# Fitting a nanobody to the loop of a bacterial four-helix bundle

The landmark of this site is a phenylalanine that sits in a loop, with a proline and two histidines close by. The loop belongs to the target, a bacterial four-helix bundle protein, and the binder is a 117-residue nanobody (VHH).

Target sequence: MSINSYKDLKVWQRSMELVEEIYKLTAKMPKSETYGLSIQMRRAAISIPSNIAEGYRRQSQGAYHQFLLIANGSAAELETQLELVKRLPHTFHLDTTKANELLLEVLKMLNVLIRKVQGRK

Starting nanobody: QLQLVESGGGLVQAGGSLRLSCTASGSIIVSGWFRQGPGKEREFVASIVTSSGIIYYVDSVKGRFTISRDNAKNTLYLQMNSLKSEDTAVYYCAARALDDTDDTVHWGKGTRVTVSS

Predicted complex (target, then binder):
Amino acid sequence: MSINSYKDLKVWQRSMELVEEIYKLTAKMPKSETYGLSIQMRRAAISIPSNIAEGYRRQSQGAYHQFLLIANGSAAELETQLELVKRLPHTFHLDTTKANELLLEVLKMLNVLIRKVQGRK
Amino acid sequence: QLQLVESGGGLVQAGGSLRLSCTASGSIIVSGWFRQGPGKEREFVASIVTSSGIIYYVDSVKGRFTISRDNAKNTLYLQMNSLKSEDTAVYYCAARALDDTDDTVHWGKGTRVTVSS
Repeated sequence: MSINSYKDLKVWQRSMELVEEIYKLTAKMPKSETYGLSIQMRRAAISIPSNIAEGYRRQSQGAYHQFLLIANGSAAELETQLELVKRLPHTFHLDTTKANELLLEVLKMLNVLIRKVQGRK
Repeated sequence: QLQLVESGGGLVQAGGSLRLSCTASGSIIVSGWFRQGPGKEREFVASIVTSSGIIYYVDSVKGRFTISRDNAKNTLYLQMNSLKSEDTAVYYCAARALDDTDDTVHWGKGTRVTVSS
């Protein structure tokens, strides 16, 4: 059994790409957001793959499910923050397309994985 | 597709005034002005959120430029006072549509402003 099996998860791989994209996007934000929206988006983005990996390594169905719920909450937080980027006067011109595409993929995969781990019918 | 049409550019003496307009073909959530001077990259000038009226300016134009909207005409304005030679640029209107299905910033073709010394 490989100890790196969460790295084989598509949702983990895409969430890592999402983190990279959020760093690229937030690096373009004005200095006024360094300790505001920029740092909050980076924290939310990092939390997604981190909690997927931690839940996977706990080797308990209940623990795995709980960490996946935390990752899903962080994805929703990031989704809200990306909407703010599009609506705020000092960030609306930033290109959020790739970040939103990656986040949508991650949300869909997380929802599927959460149902699978929960045993939902 | 959202269309943005700028107008109001021209030649003006330093210290003078000019008013730019940008008419949109559809509903806007946020819009603003950018400019590109000779040999320079496009830079942010001013923006306004349609519903709340929250405004943001780049520091170099504060106190000289005023952004506003006429919602009935779906038109964005930039009142430029106390113009300087460094304000010479092509001015572009940019906006995000209310129905943001394509998740893109829409750009006008630009209107040229020349400030003579």

All structures and binding outcomes here are computed predictions, not measurements. Numbering runs sequentially along each chain and does not follow an antibody scheme.

In the starting model, binder Val30, Ser47, Ala94 and Arg96 gather around target Phe92. Binder Ser47, Val49 and Tyr56 meet target Pro89, while binder Phe34 and Val105 lie against target His93. Binder Asp100 and Asp103 both form salt bridges with target Lys86. Each variant is built on, and compared with, the best design so far, which I call the baseline.

## Around target Phe92 and the neighbouring helices

The first replacement is A94V, and there is reason to expect that it makes binding neither stronger nor weaker. Binder Ala94, at the base of CDR3, rests against target Phe92, and valine does the same. The two extra methyl groups seem to fit without finding a new partner, so the baseline keeps alanine.

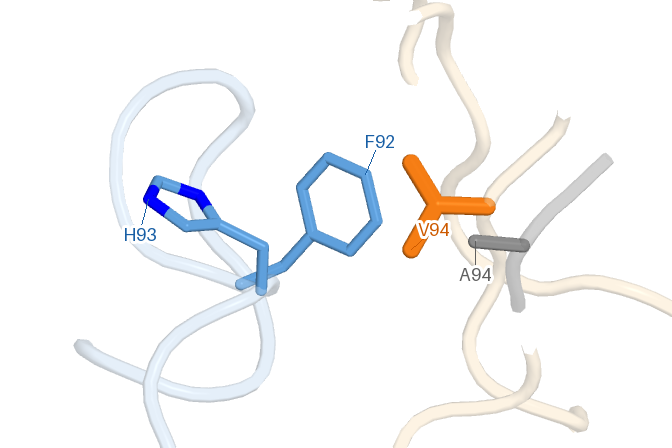
Binder replacement A94V beside target Phe92 and His93, with the old side chain in gray, the new one in orange and target residues in blue. Dashes in these pictures mark polar contacts in a single prediction; a bond that most other predictions lack is treated as absent in the text.

Variant A94F is predicted to lower affinity sharply. Pairing an aromatic ring with target Phe92 sounds attractive, but where alanine makes a simple nonpolar contact, phenylalanine leaves the nanobody without a reliable docked position. A likely explanation is that a broad, rigid ring cannot fit the available space. Alanine stays.

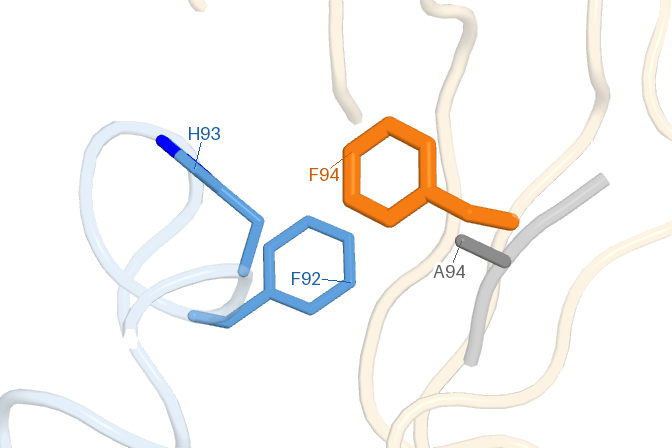
Binder replacement A94F, shown with target Phe92 and His93.

Relative to the baseline, G32S together with D103L makes the modelled interaction much weaker. Binder Gly32 only grazes target Phe92, but Asp103, in CDR3, is well connected: it pairs with target Lys86, hydrogen-bonds to Thr96 and Asn100, and has a backbone hydrogen bond with Thr97. The variant has no trustworthy bound arrangement. Leucine cannot supply a carboxylate's polar bonds, and serine may crowd the target loop, so either replacement could be responsible. Neither is kept.

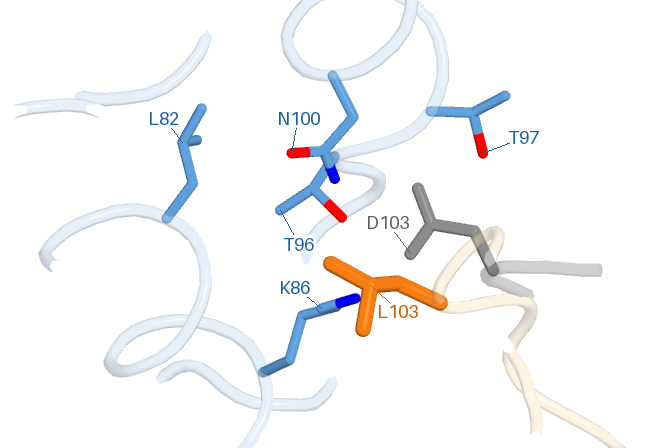
Binder replacement D103L, overlaid on the earlier design's pose, with target Leu82, Lys86, Thr96, Thr97 and Asn100.

Versus the baseline, S31V combined with D103L is expected to bind worse. Binder Ser31 has only a glancing contact with target Phe92, and again the variant cannot be placed with confidence. Since both pairs include D103L, suspicion falls on the loss of the aspartate, although that replacement is never tested alone. The starting design remains the baseline.

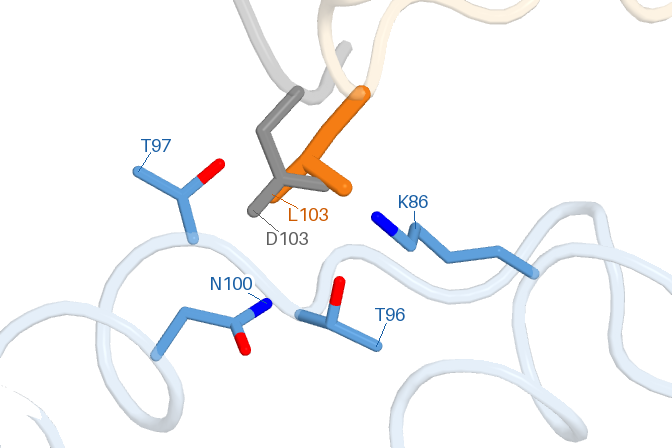
Binder replacement D103L among target Lys86, Thr96, Thr97 and Asn100.

Binding-wise, the A94W variant is predicted to be severely impaired. Alanine's contact with target Phe92 gives way to a complex with no dependable geometry. Tryptophan is larger than phenylalanine and just as flat, which supports the inference that this spot has trouble housing an aromatic ring. It is discarded.

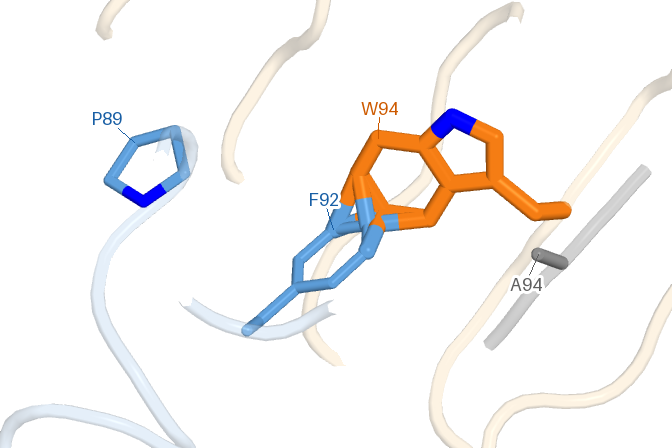
Binder replacement A94W near target Pro89 and Phe92.

## CDR2 and the target's Leu88 to His90 stretch

With I54W, there is reason to expect stronger binding. Binder Ile54, in CDR2, hardly reaches target Pro89, whereas tryptophan lies across Leu88, Pro89 and His90. An indole offers a wide face that suits proline and histidine rings, so the gain plausibly comes from turning a marginal touch into real packing. The same side chain can thus behave very differently at two positions facing one loop. I54W joins the baseline.

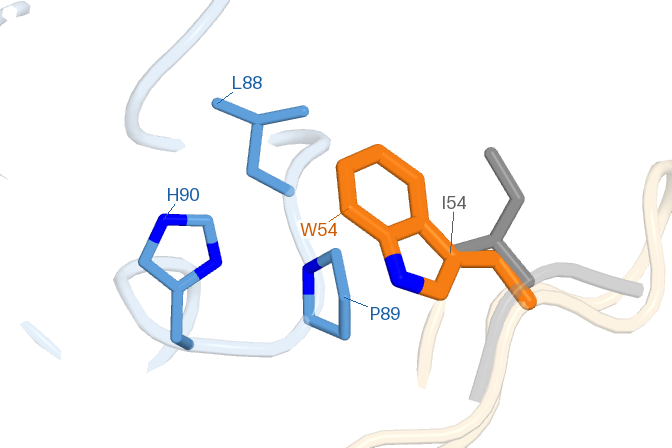
Binder replacement I54W with target Leu88, Pro89 and His90.

## The rim of the interface

Variant T104V is computed to preserve affinity. Binder Thr104, in CDR3, just brushes target Thr97, and valine makes no lasting contact with the target. Exchanging a hydroxyl for a methyl probably matters little at such a loosely engaged position. The baseline keeps threonine.

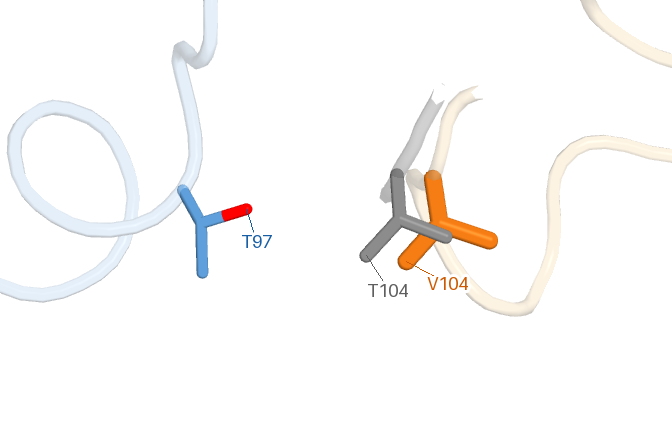
Binder replacement T104V next to target Thr97.

Relative to the baseline, D100G leaves the predicted interaction about as strong as before. Binder Asp100 forms a salt bridge with target Lys86, and glycine gives that up with nothing steady in return. Exposed ion pairs often contribute little because water competes for both charges, and binder Asp103 may be partner enough for this lysine. Asp100 is retained.

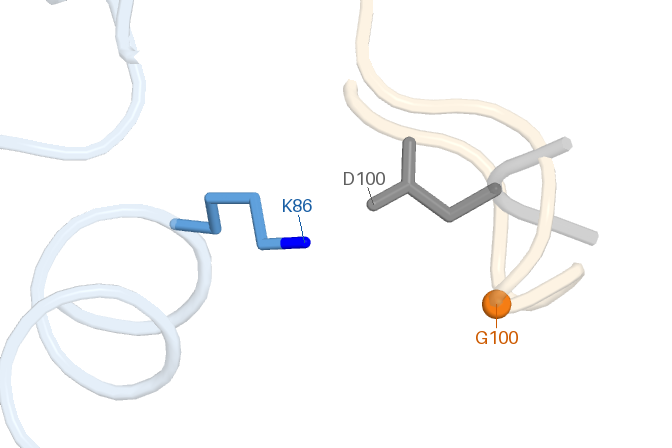
Binder replacement D100G, shown with target Lys86.

Versus the baseline, I55T is expected to bind about equally well. Although binder position 55 directly follows Trp54, neither isoleucine nor threonine engages the target consistently. Neighbours along a strand tend to point in opposite directions, which may explain the indifference. Isoleucine stays.

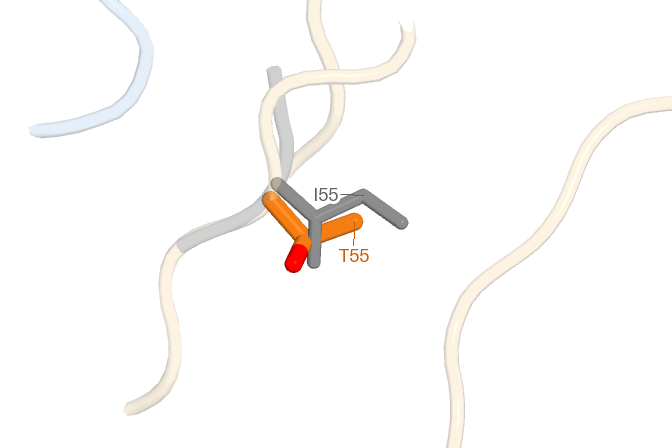
Binder replacement I55T, with no target residue near enough to be drawn.

## The binder residues surrounding target Phe92

In modelled binding, the G32F variant is badly impaired. Binder Gly32 sits at the very edge of contact with target Phe92, and with phenylalanine there, no convincing complex emerges. Having no side chain may be what lets the target loop come close. That would also fit the earlier pair containing G32S, although D103L clouds that comparison. Glycine is kept.

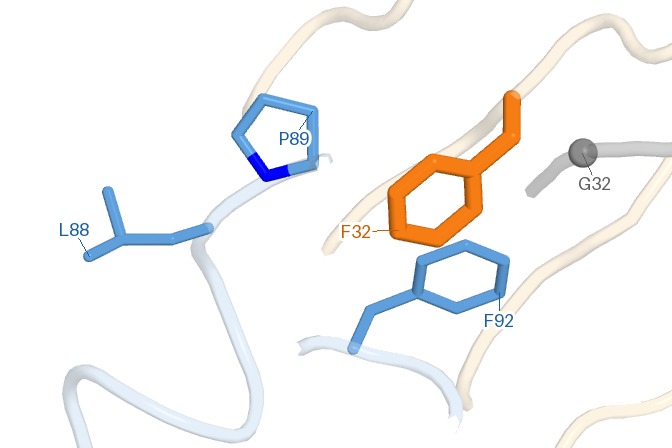
Binder replacement G32F with target Leu88, Pro89 and Phe92.

There is reason to expect that R96M makes binding far weaker. Binder Arg96, in CDR3, lies against target Lys86 and Phe92 and hydrogen-bonds to the backbone of target Phe92 and Leu94. The methionine variant has no well-defined binding mode. Methionine can imitate arginine's nonpolar stem but not its hydrogen-bonding tip, which suggests that those backbone bonds help hold the loop in register. Arginine remains.

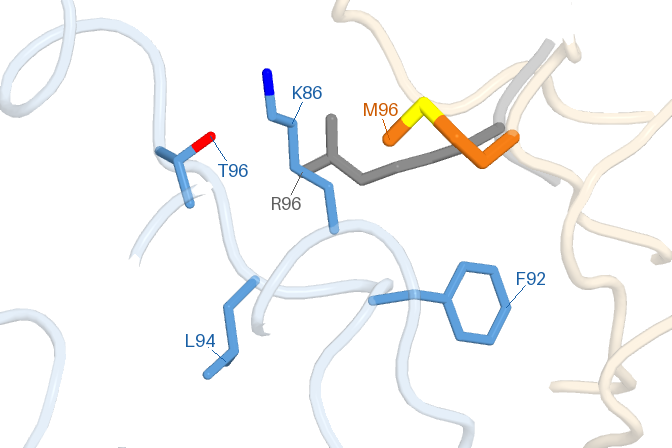
Binder replacement R96M among target Lys86, Phe92, Leu94 and Thr96.

Variant V30L is predicted to lower affinity. Binder Val30, in CDR1, presses on target Phe92, and leucine keeps that contact while also reaching Arg87, Leu88 and Pro89. Meanwhile, binder Trp54 loses its packing against target His90. The longer side chain may nudge the loop out of its better fit, a reminder that touching more residues need not help. Valine stays.

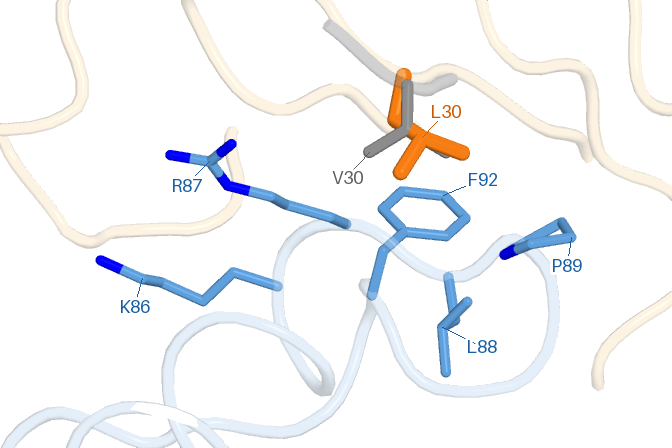
Binder replacement V30L facing target Lys86, Arg87, Leu88, Pro89 and Phe92.

A94F comes up again, now with Trp54 present, and relative to this baseline it makes the computed interaction much weaker. Binder Ala94 has only slight contact with target Phe92 here, yet the phenylalanine variant still fails to dock convincingly. Extra packing in CDR2 apparently cannot make up for a ring at this position, and the baseline is unchanged.

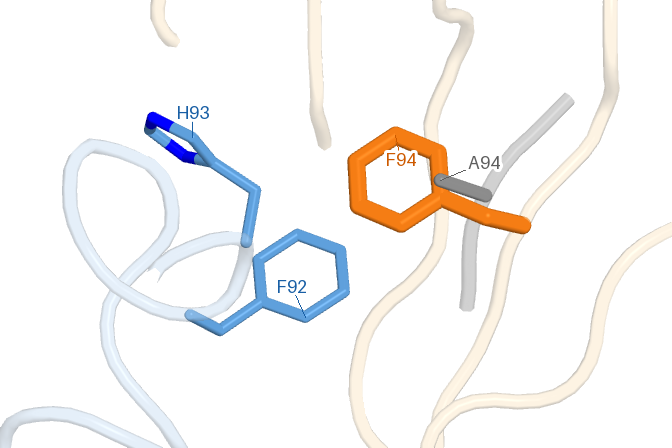
Binder replacement A94F alongside target Phe92 and His93.

Versus the baseline, V30W is expected to bind far worse. Valine sits against target Phe92, while tryptophan yields no credible bound structure to inspect. Taken with V30L, this suggests that the penalty at binder position 30 grows as the side chain outgrows valine. The replacement is dropped.

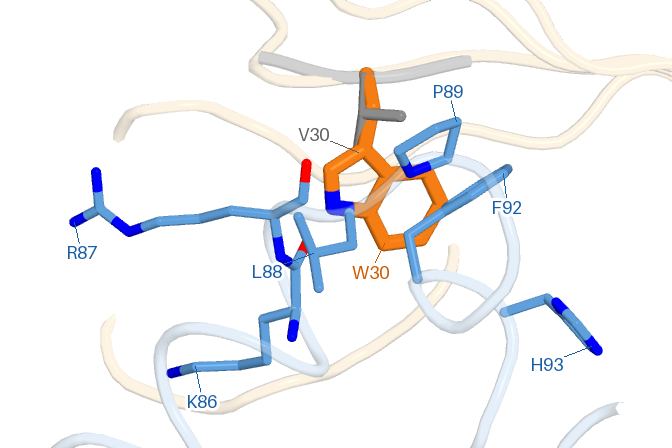
Binder replacement V30W, overlaid on the earlier design's pose, with target Lys86 through Pro89, Phe92 and His93.

## The surface facing target Pro89

Binding-wise, the S47G variant is predicted to be improved. Binder Ser47, on the strand leading into CDR2, hydrogen-bonds to the backbone of target Pro89 and contacts both Pro89 and Phe92. Glycine retains only a faint touch on Pro89. Elsewhere, however, binder Phe44 now settles against target Pro89 and His90, and binder Tyr56 gains a hydrogen bond to target Ser32. My reading is that removing the side chain lets the loop seat more closely on this face, which outweighs the lost bond. The baseline now carries S47G and I54W.

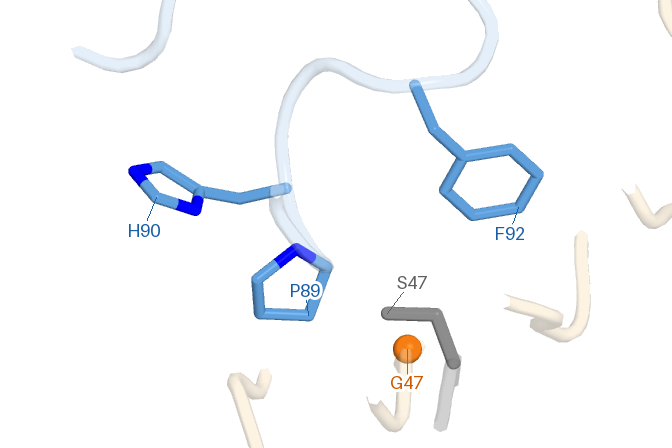
Binder replacement S47G with target Pro89, His90 and Phe92.

For V30L together with W54L, there is reason to expect weaker binding. Binder Leu30 again spreads beyond target Phe92 to Arg87, Leu88 and Pro89. Binder Leu54 merely skims target Leu88 and Pro89, where tryptophan covers both of them and His90.

The effects travel across the interface. Binder Tyr56 loses its bond to target Ser32. Binder Arg96 gives up its packing on target Lys86 and its bond to the Leu94 backbone, gaining one to the Lys86 backbone. New packing appears between binder Asp103 and target Lys86, and between binder Trp107 and target His93. Losing the indole plausibly hurts, but V30L alone is unfavourable on the previous baseline, so the blame cannot be divided. Neither is carried forward.

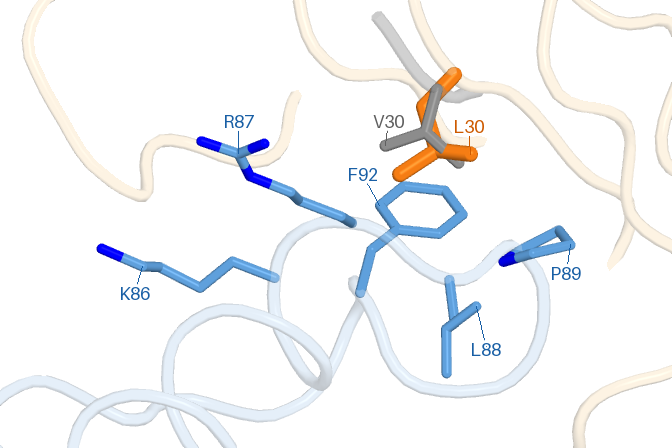
Binder replacement V30L, shown with target Lys86 through Pro89 and Phe92.

Variant Y56S is modelled as affinity-preserving. Binder Tyr56 hydrogen-bonds to target Ser32 and lies against Pro89 and His90. Serine loses the bond but still contacts both loop residues, and binder Trp107 picks up target His93. Neither the tyrosine ring nor its hydrogen bond looks essential, though the new contact may offer some compensation. The baseline keeps tyrosine.

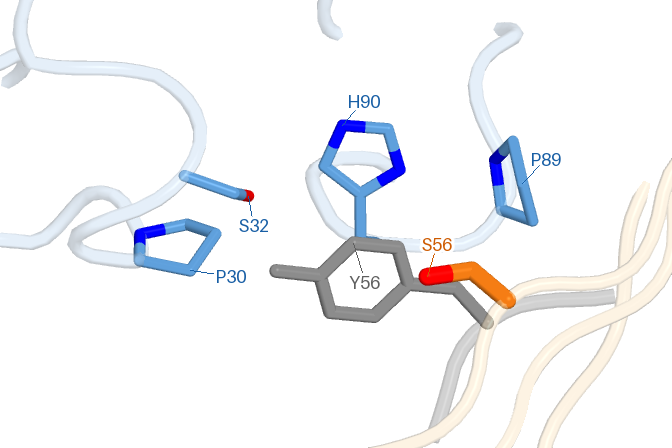
Binder replacement Y56S near target Pro30, Ser32, Pro89 and His90.

## Target Arg87 and His93

Relative to the baseline, I29R combined with A94L makes the predicted interaction stronger. Binder Ile29, in CDR1, scarcely meets target Lys86 and Arg87. Arginine lies along Arg87, bringing two positive charges close, but binder Asp100 gains a salt bridge to that same Arg87, which may ease the repulsion.

Binder Leu94 extends alanine's contact with target Phe92 to include His93, while binder Phe34 and Val105 lose their contacts with Phe92. Leucine can perhaps turn to fit a space that rigid aromatic rings cannot. Neither replacement is tested alone, so the credit belongs to the pair, and both are kept.

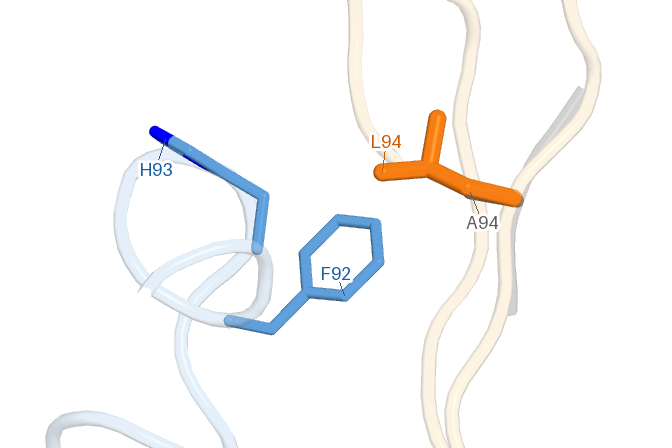
Binder replacement A94L beside target Phe92 and His93.

## The whole interface

The best design carries I29R, S47G, I54W and A94L. It is predicted to bind far better than the starting nanobody, and its interface is modelled with confidence.

Final nanobody: QLQLVESGGGLVQAGGSLRLSCTASGSIRVSGWFRQGPGKEREFVAGIVTSSGWIYYVDSVKGRFTISRDNAKNTLYLQMNSLKSEDTAVYYCLARALDDTDDTVHWGKGTRVTVSS

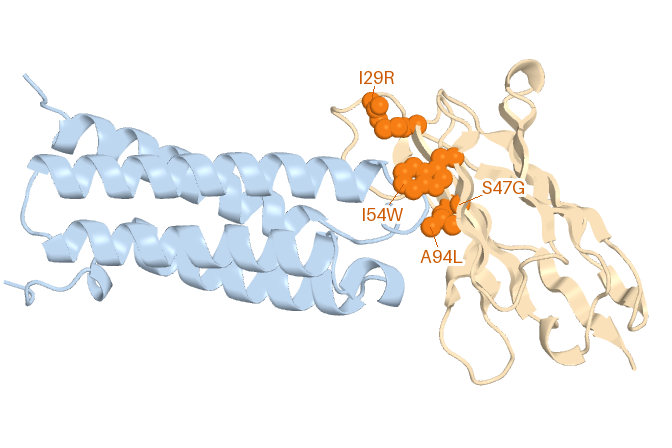
The whole final complex, with the target in pale blue, the binder in pale orange and side chains that differ from the start as orange spheres.

The predictions favour a binder that fits closely around the target's Lys86 to Leu94 segment. Around target Phe92, that means a compact valine at binder position 30, glycine at 32 and an aliphatic residue at 94, where alanine and valine are comparable and leucine does better in company with Arg29. Around target Pro89 and His90, they favour a broad tryptophan at binder position 54 and glycine at 47, which appears to let binder Phe44 join in.

Among the polar contacts, they favour keeping binder Arg96 to bond with the loop's backbone and, less certainly, Asp103 opposite target Lys86. Binder positions 55, 56, 100 and 104 each tolerate the one replacement tried. The things to avoid, by these predictions, are aromatic rings at binder positions 30, 32 and 94, even a step up to leucine at 30, and nonpolar substitutes for Arg96 or, probably, Asp103.